Engineer: A phenylalanine on a strand stands out at this site, which also takes in helix and loop residues. The target is a YagK/YfjJ domain-containing protein from Shewanella, and the binder is a nanobody, numbered sequentially rather than by an antibody scheme.

The target sequence is MAKNFIDQFFNMLSHYKRVHVIRFDLHQRDYNPDNSRMTKFIRRLKKRLIAKYKLIRIGYCWVREQDTAAAQHYHYVLFLDQRVVNYPHKVLSIIAEVWQQMAGFSYTPKHCYYNVTRDDYLTMLKVVYRISYFAKVKGKGNRPPQTKDYSTSRIRYKS

The starting nanobody is QVQLVESGGGLVQAGGSLRLSCAASRRSFRPQEMAWFRQAPGKEREFVAKIIWRDGSATYGDSVKGRFTISRDNAEYLVYLQMDSLKPEDTAVYYCAAARGLYEDDDELYFNYWGQGTQVTVSS

In silico complex, binder last:
């Protein structure tokens, strides 16, 4: 799973010299046994971001976590063309609005974004470390056996 | 579109108290965070206080800690700023702000909804 997240990050860098990376969480009140709400959230978020920014590709990864809480929550990262999105604030506002309309609430931690260029290896390592940390998420196995605890975009490497 | 409306500003002597109120123009507006910021002439806008709507927890800027209290009315979706022991350096335009998400950081850029501001003047 961490490899799939890292691949999406570098596949986005294969398309764009500069990638904007945004880290956030989605919380919900009630337990759901599956992750169908994430499919709806991503579809709605993509629609809003494409309309506002005319984005061609939107990279994303998420992992499900449920520790001692009654309902699961999701750790997210987005990968966007930095030439179009270089600050996270408007994107985070749209995320909060979309998820609130689905009866949830978002949480954004400190140091929630990175601006990464292809030749900036230190920032690349910080991003890889940050998204690899998702693999250590406690309680992510609290779901039906057939339900995956993560998903990613399907951005292909630019050959 | 949502507008926030502040009220309760005015002139007060040092050591006095004022209570500011903030209301949204639309009853359906349900933010997760509401905050007060202030701006004195010639200065940068400064964080004053924030309340998290879900649990009522509050955080304060260092310059107002112990003197100001942010609170809420859940039923009316109103936010208050009780300002006690006012000093001349508290003189500023006070702004109500709101965000739909929760943010660990108090950066004003996370707040997407703002009031017009209300003047507070503390005379010596």
């Amino acid at each position: 799973m961490a490899k799939n997240f890292i691949d999406q990050f570098f596949n986005m860098l294969s398309h764009y010299k500069r990638v904007h990376v945004i880290r956030f969480d989605l919380h919900q009140r009630d337990y759901n046994p599956d992750n169908s709400r994430m499919t709806k959230f991503i579809r709605r978020l993509k629609k809003r971001l494409i309309a506002k920014y005319k984005l061609i590709r939107i990279g994303y990864c998420w992992v499900r976590e449920q520790d001692t809480a009654a309902a699961q929550h999701y750790h997210y990262v987005l990968f966007l063309d930095q030439r179009v999105v270089n600050y996270p604030h408007k994107v985070l506002s749209i995320i909060a609005e979309v998820w609130q309309q689905m009866a949830g609430f978002s949480y954004t931690p400190k140091h929630c974004y990175y601006n990464v260029t292809r030749d900036d290896y230190l920032t690349m390592l910080k991003v890889v470390y940050r998204i690899s940390y998702f693999a250590k998420v406690k309680g992510k196995g609290n779901r039906p056996p057939q339900t995956k605890d993560y998903s990613t975009s399907r951005i292909r490497y630019k050959s | 579109q949502v507008q926030l409306v502040e009220s309760g500003g005015g002139l007060v002597q040092a050591g006095g108290s004022l209570r500011l109120s903030c209301a949204a123009s639309r009853r359906s507006f349900r933010p997760q965070e509401m905050a007060w910021f202030r701006q004195a002439p010639g200065k940068e806008r400064e964080f004053v206080a924030k309340i998290i709507w879900r649990d009522g927890s509050a955080t304060y800027g260092d310059s107002v800690k112990g003197r100001f209290t942010i609170s809420r009315d859940n039923a009316e979706y109103l936010v208050y700023l009780q300002m006690d022991s006012l000093k001349p350096e508290d003189t500023a335009v006070y702004y109500c702000a709101a965000a739909r998400g929760l943010y660990e950081d108090d950066d004003e850029l996370y707040f997407n909804y703002w009031g017009q501001g209300t003047q507070v003047t503390v005379s010596s």

Analyst: Every structure and every change in binding here is a prediction, not a measurement. In the starting model, the binder's CDR1 and CDR2 meet that phenylalanine, Phe105, while CDR3 runs along target residues 105 to 110 and reaches the helix. Each mutant is compared with the parent sequence, meaning the best design so far.

Engineer: Should glutamate 104 to isoleucine, in CDR3, be avoided?

Analyst: Yes, predicted binding drops sharply. The glutamate pairs its backbone with target Thr108, hydrogen-bonds to target Tyr107 and the Lys110 backbone, and rests against Pro109 and Lys110 in that loop. The mutant has no reliable pose, perhaps because isoleucine's branched, nonpolar side chain cannot accept hydrogen bonds.

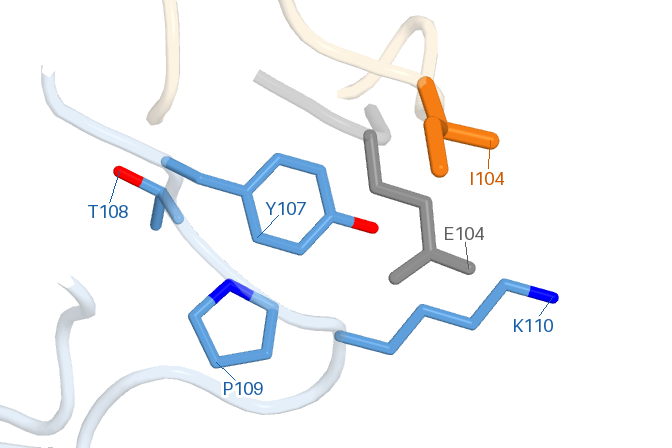
Glutamate 104 to isoleucine, with the old side chain gray, the new one orange, and target Tyr107, Thr108, Pro109 and Lys110 blue. Throughout, dashed lines are the polar contacts of just the one model drawn; the text counts only contacts that most of the models share.

Engineer: Evaluate a triple substitution in CDR3: glycine 101 to isoleucine, glutamate 104 to aspartate and aspartate 107 to serine.

Analyst: It is predicted to underperform the parent sequence by a wide margin. In the parent, Gly101 grazes target Ala96 and Ser106, and Asp107 grazes target His89. The mutant cannot be placed with confidence. Bulk at 101 or a shorter acid at 104 could be responsible, but the effects cannot be separated here.

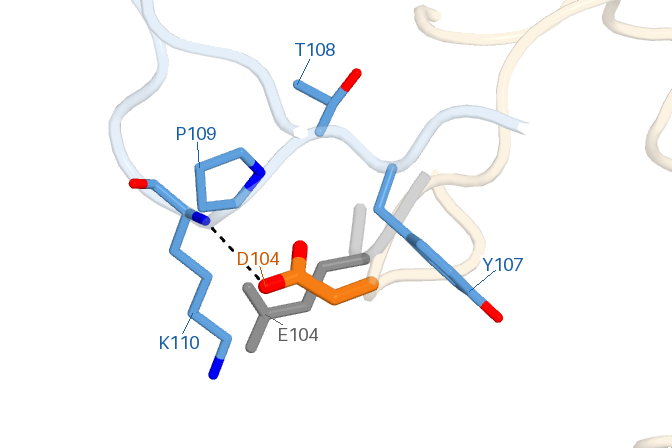
Glutamate 104 to aspartate, with target Tyr107, Thr108, Pro109 and Lys110.

Engineer: After glycine 101 to alanine alone, does the binder attach better?

Analyst: No, it is predicted to attach far less well. Glycine's light contact with target Ala96 and Ser106 gives way to an uncertain pose. There may be no room for even a methyl group, or the loop may need a backbone shape that favors glycine. Either would also fit the mutant carrying isoleucine here.

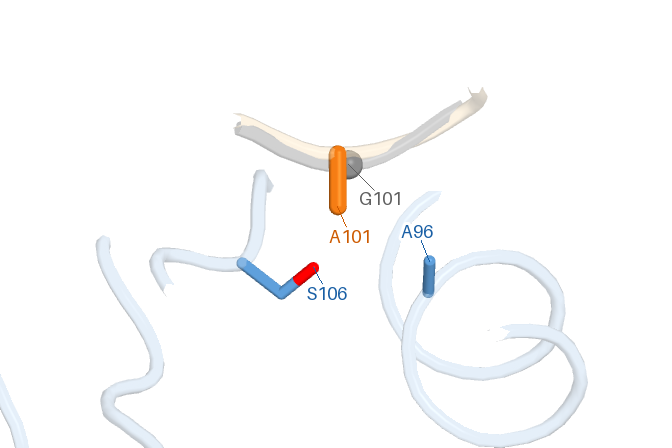
Glycine 101 to alanine, laid onto the parent's pose, with target Ala96 and Ser106.

Engineer: Quick check on aspartate 107 to histidine: gain, loss or wash?

Analyst: A large predicted gain, and this becomes the parent sequence. The aspartate only brushes target His89, and the histidine has no lasting target contact, so contacts don't explain it. Removing a charge from the acidic run at binder positions 104 to 108 might help CDR3 settle.

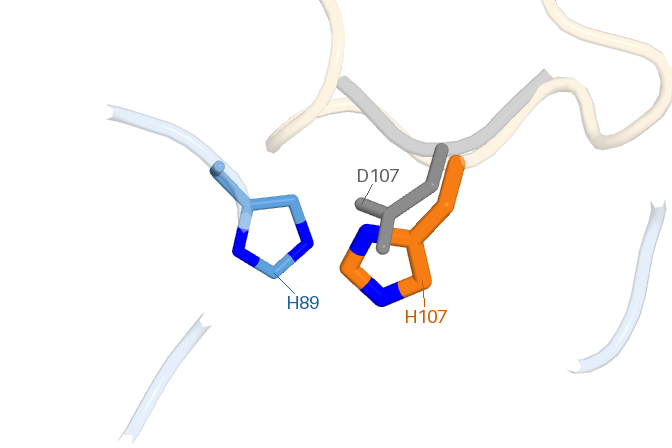
Aspartate 107 to histidine, with target His89.

Engineer: In which direction does aspartate 105 to glutamine, in the same run, push binding?

Analyst: Nowhere; predicted binding stays about level, and the aspartate is kept. Glutamine lies against target Lys110, which aspartate only skims. The closer packing may be offset by losing a charge that complements the lysine.

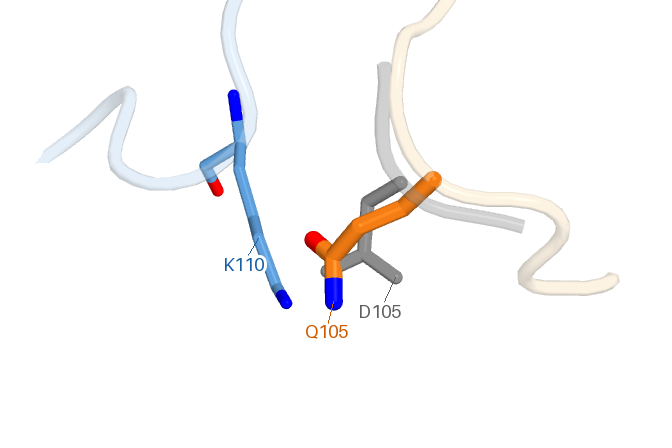
Aspartate 105 to glutamine, with target Lys110.

Engineer: Any binding penalty from leucine 102 to glycine, in CDR3?

Analyst: Yes, a heavy predicted penalty. Leucine nestles against target Phe105 and Tyr107, while its backbone hydrogen-bonds to the backbones of target Ser106 and Thr108. With glycine, no dependable pose emerges. Losing the hydrophobic contact and loosening the loop are both plausible causes.

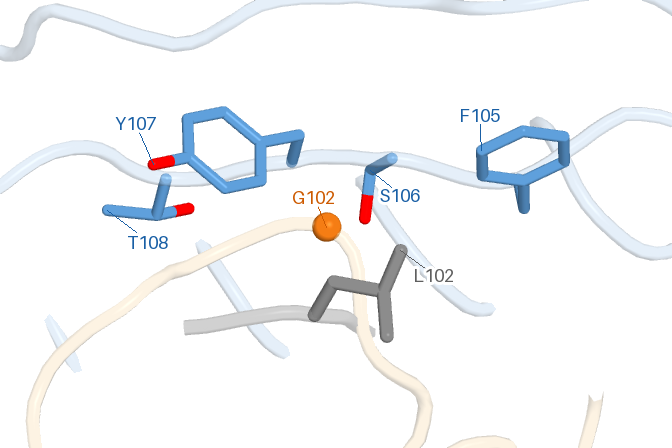
Leucine 102 to glycine, laid onto the parent's pose, with target Phe105, Ser106, Tyr107 and Thr108.

Engineer: Should glutamine 32 to asparagine, in CDR1, be avoided?

Analyst: Yes, modelled binding drops. Glutamine lies against target Phe105, whereas asparagine makes only glancing contact with that ring and target Gln100. The amide is the same but the chain is a carbon shorter, so reach seems to matter.

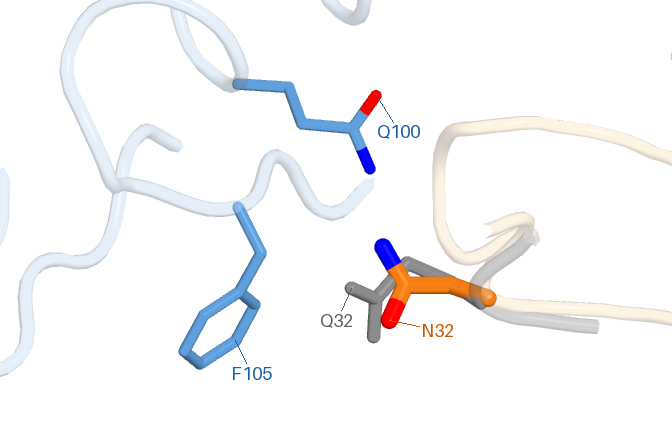
Glutamine 32 to asparagine, with target Gln100 and Phe105.

Engineer: Evaluate arginine 30 to threonine in CDR1, together with leucine 102 to glycine and asparagine 112 to aspartate in CDR3.

Analyst: This mutant is expected to outperform the parent sequence, and all three substitutions carry forward. Thr30 keeps the backbone hydrogen bond to target Gln100, and Asp112 keeps the bond to target Ser93. Gly102 gives up leucine's packing but still pairs with target Ser106 and Thr108, and binder Gln32 gains a hydrogen bond to the Ser106 backbone. Since glycine alone does so poorly, its effect evidently depends on its companions, though no single substitution can take the credit.

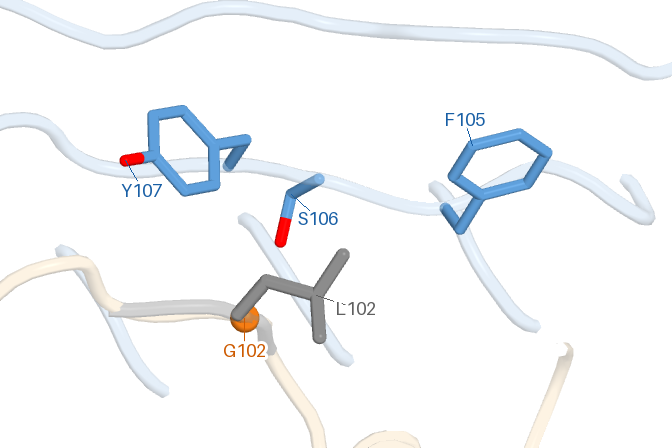
Leucine 102 to glycine, with target Phe105, Ser106 and Tyr107.

Engineer: Does the binder now attach better after histidine 107 to aspartate, restoring the starting residue?

Analyst: No, it attaches much less well in the prediction. Histidine holds no steady contact with the target, yet aspartate leaves the pose unresolved. The preference at 107 thus survives in the new background, and is probably indirect.

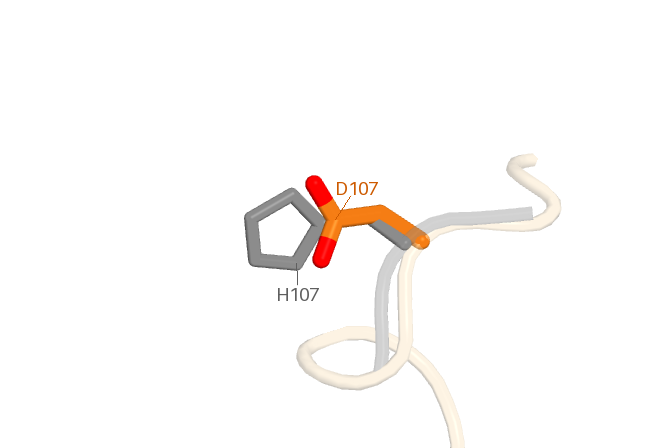
Histidine 107 to aspartate, laid onto the parent's pose, with no target residue near enough to draw.

Engineer: Tyrosine 110 to phenylalanine, in CDR3: gain, loss or wash?

Analyst: A large predicted loss. Tyrosine sits against target His89, and the mutant has no trustworthy placement. Only the hydroxyl is removed, which suggests it matters, but no hydrogen bond from it to the target appears to explain why.

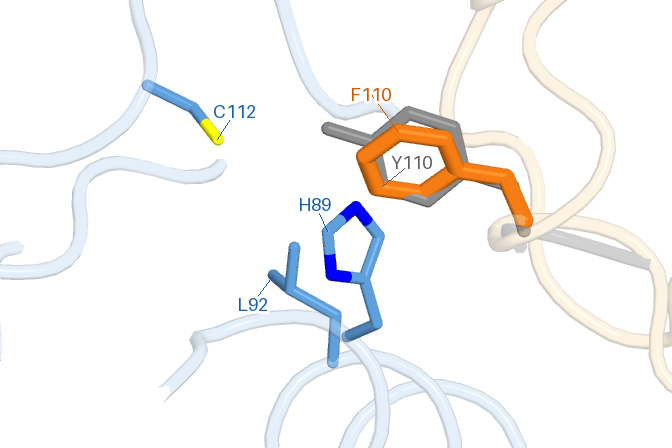
Tyrosine 110 to phenylalanine, laid onto the parent's pose, with target His89, Leu92 and Cys112.

Engineer: Which way does arginine 54 to proline, in CDR2, push binding?

Analyst: Downward, in the model. Arginine leans on target Phe105, while proline makes no consistent target contact. A long, cationic side chain suits an aromatic ring; proline probably lacks the reach and may also distort the loop.

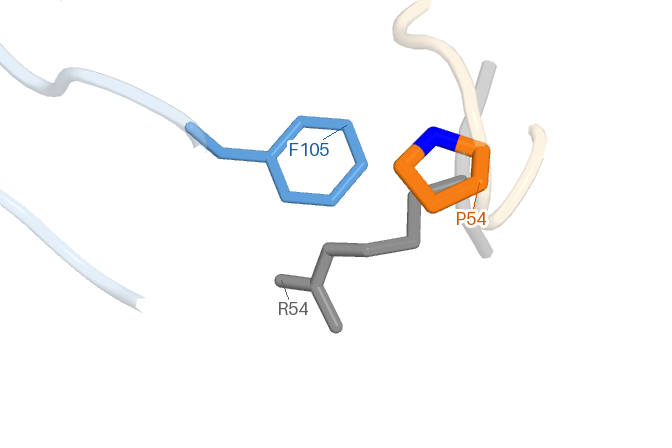
Arginine 54 to proline, with target Phe105.

Engineer: Any penalty from glycine 102 to arginine?

Analyst: Yes, a steep one is predicted. The backbone bonds to target Ser106 and Thr108 persist, and arginine even adds packing against target Tyr107, so the contacts don't account for it. Leucine fits here in earlier designs, so charge or the changed background may matter more than bulk alone.

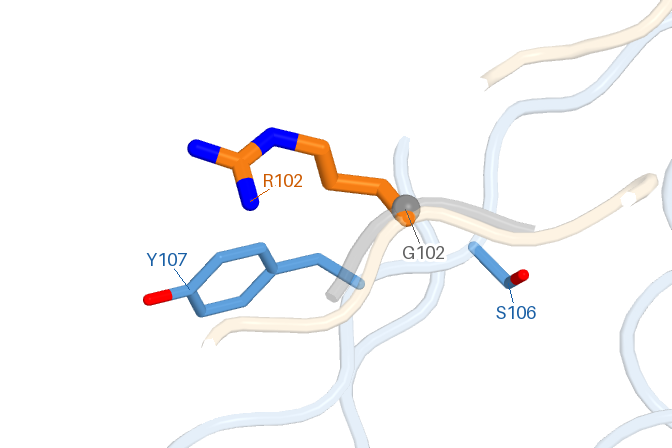
Glycine 102 to arginine, with target Ser106 and Tyr107.

Engineer: Should leucine 109 to methionine, in CDR3, be avoided?

Analyst: Not necessarily; it is predicted to be neutral, and the leucine stays. Packing shifts from target His89 to neighboring Pro88, apparently an even trade between similarly sized nonpolar side chains on the helix.

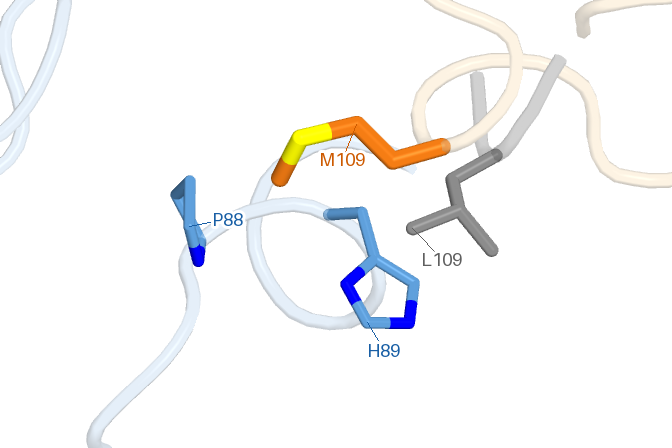
Leucine 109 to methionine, with target Pro88 and His89.

Engineer: How does aspartate 106 to asparagine, in CDR3, compare with the parent sequence?

Analyst: It is computed to outperform it, and becomes the new parent sequence. Neither residue keeps a contact with the target, so any explanation is indirect. The substitution removes a charge while nearly preserving shape, which may ease repulsion within the acidic loop, as suggested for binder position 107.

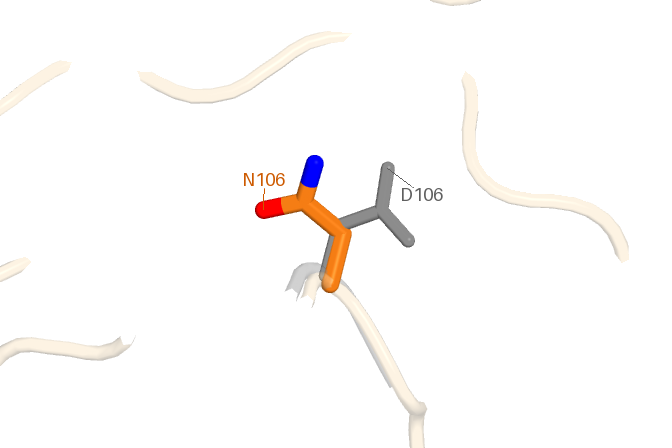
Aspartate 106 to asparagine, with no target residue near enough to draw.

Engineer: On this parent, does the binder attach better after tyrosine 110 to phenylalanine?

Analyst: No, predicted attachment is again far weaker. The tyrosine here rests on both His89 and Leu92 of the target, and phenylalanine yields no convincing pose. Seeing this in two backgrounds strengthens the case for the hydroxyl, possibly as a support for the loop's shape.

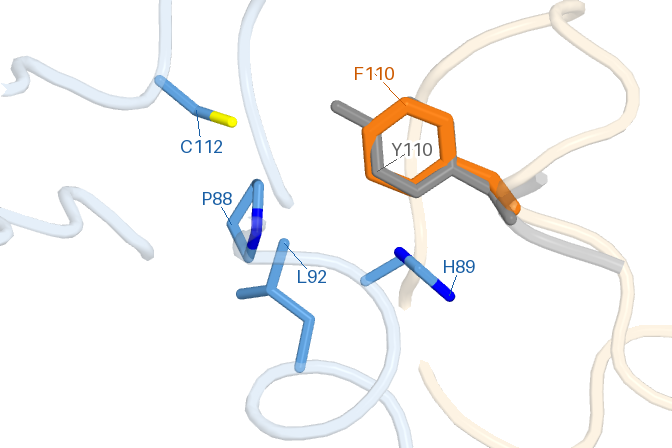
Tyrosine 110 to phenylalanine, laid onto the parent's pose, with target Pro88, His89, Leu92 and Cys112.

Engineer: Quick check on tyrosine 103 to leucine, in CDR3: gain, loss or wash?

Analyst: A large loss, by prediction. Tyrosine spans target Leu92 on the helix and Thr108 just past the strand, and the mutant has no settled pose. Leucine is hydrophobic too, but probably cannot bridge that space as a long, flat ring does.

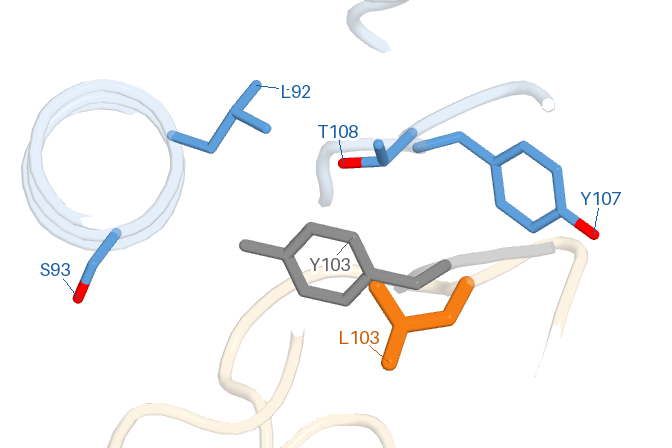
Tyrosine 103 to leucine, with target Leu92, Ser93, Tyr107 and Thr108.

Engineer: In which direction does glutamate 104 to isoleucine push binding on the current parent?

Analyst: Sharply downward in the prediction, as before. Glutamate now packs against target Tyr107, Pro109 and Lys110, and hydrogen-bonds to the target backbone at Thr108 and Lys110. Isoleucine again leaves the pose in doubt, so the gains elsewhere apparently cannot replace this polar anchor.

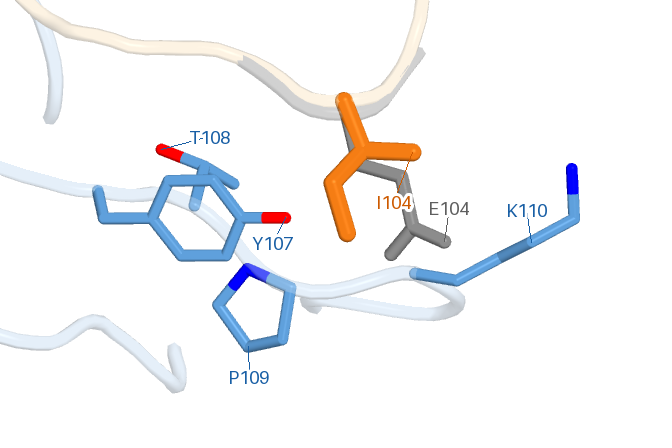
Glutamate 104 to isoleucine, with target Tyr107, Thr108, Pro109 and Lys110.

Engineer: Which design is best overall?

Analyst: The one combining arginine 30 to threonine, leucine 102 to glycine, aspartate 106 to asparagine, aspartate 107 to histidine and asparagine 112 to aspartate. It is predicted to bind far better than the start, with a confidently modelled interface.

Its sequence is QVQLVESGGGLVQAGGSLRLSCAASRRSFTPQEMAWFRQAPGKEREFVAKIIWRDGSATYGDSVKGRFTISRDNAEYLVYLQMDSLKPEDTAVYYCAAARGGYEDNHELYFDYWGQGTQVTVSS

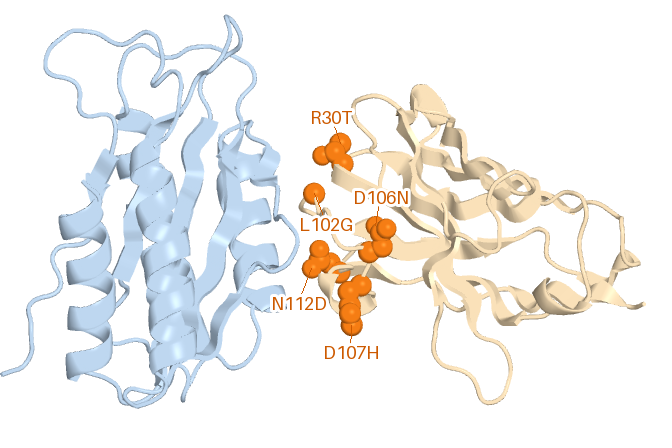
The whole final complex, with the target pale blue, the binder pale orange and the side chains that differ from the start as orange spheres.

Engineer: So what does this target want from a binder?

Analyst: The predictions favor a CDR3 that pairs its backbone with target Ser106 and Thr108, with glycine at binder position 101 and glutamate at 104 reaching toward target Lys110. At binder position 102, leucine is preferred in the earlier background, while glycine works alongside Thr30 and Asp112, which bond to target Gln100 and Ser93 respectively.

Against the helix, they favor tyrosines at binder positions 103 and 110, covering target Leu92 and His89, and accept leucine or methionine at 109. Binder Arg100 also meets the helix, though no mutant tests it. Around target Phe105, they favor the long side chains of binder Gln32 and Arg54. Away from direct contact, they prefer asparagine at binder position 106 and histidine at 107 to aspartates, although removing the charge at 105 brings nothing.

In the binder, they disfavor a side chain at 101, arginine at 102, leucine at 103, isoleucine at 104, losing the hydroxyl at 110, a shorter amide at 32 and proline at 54. Added packing alone is no guarantee of better predicted binding.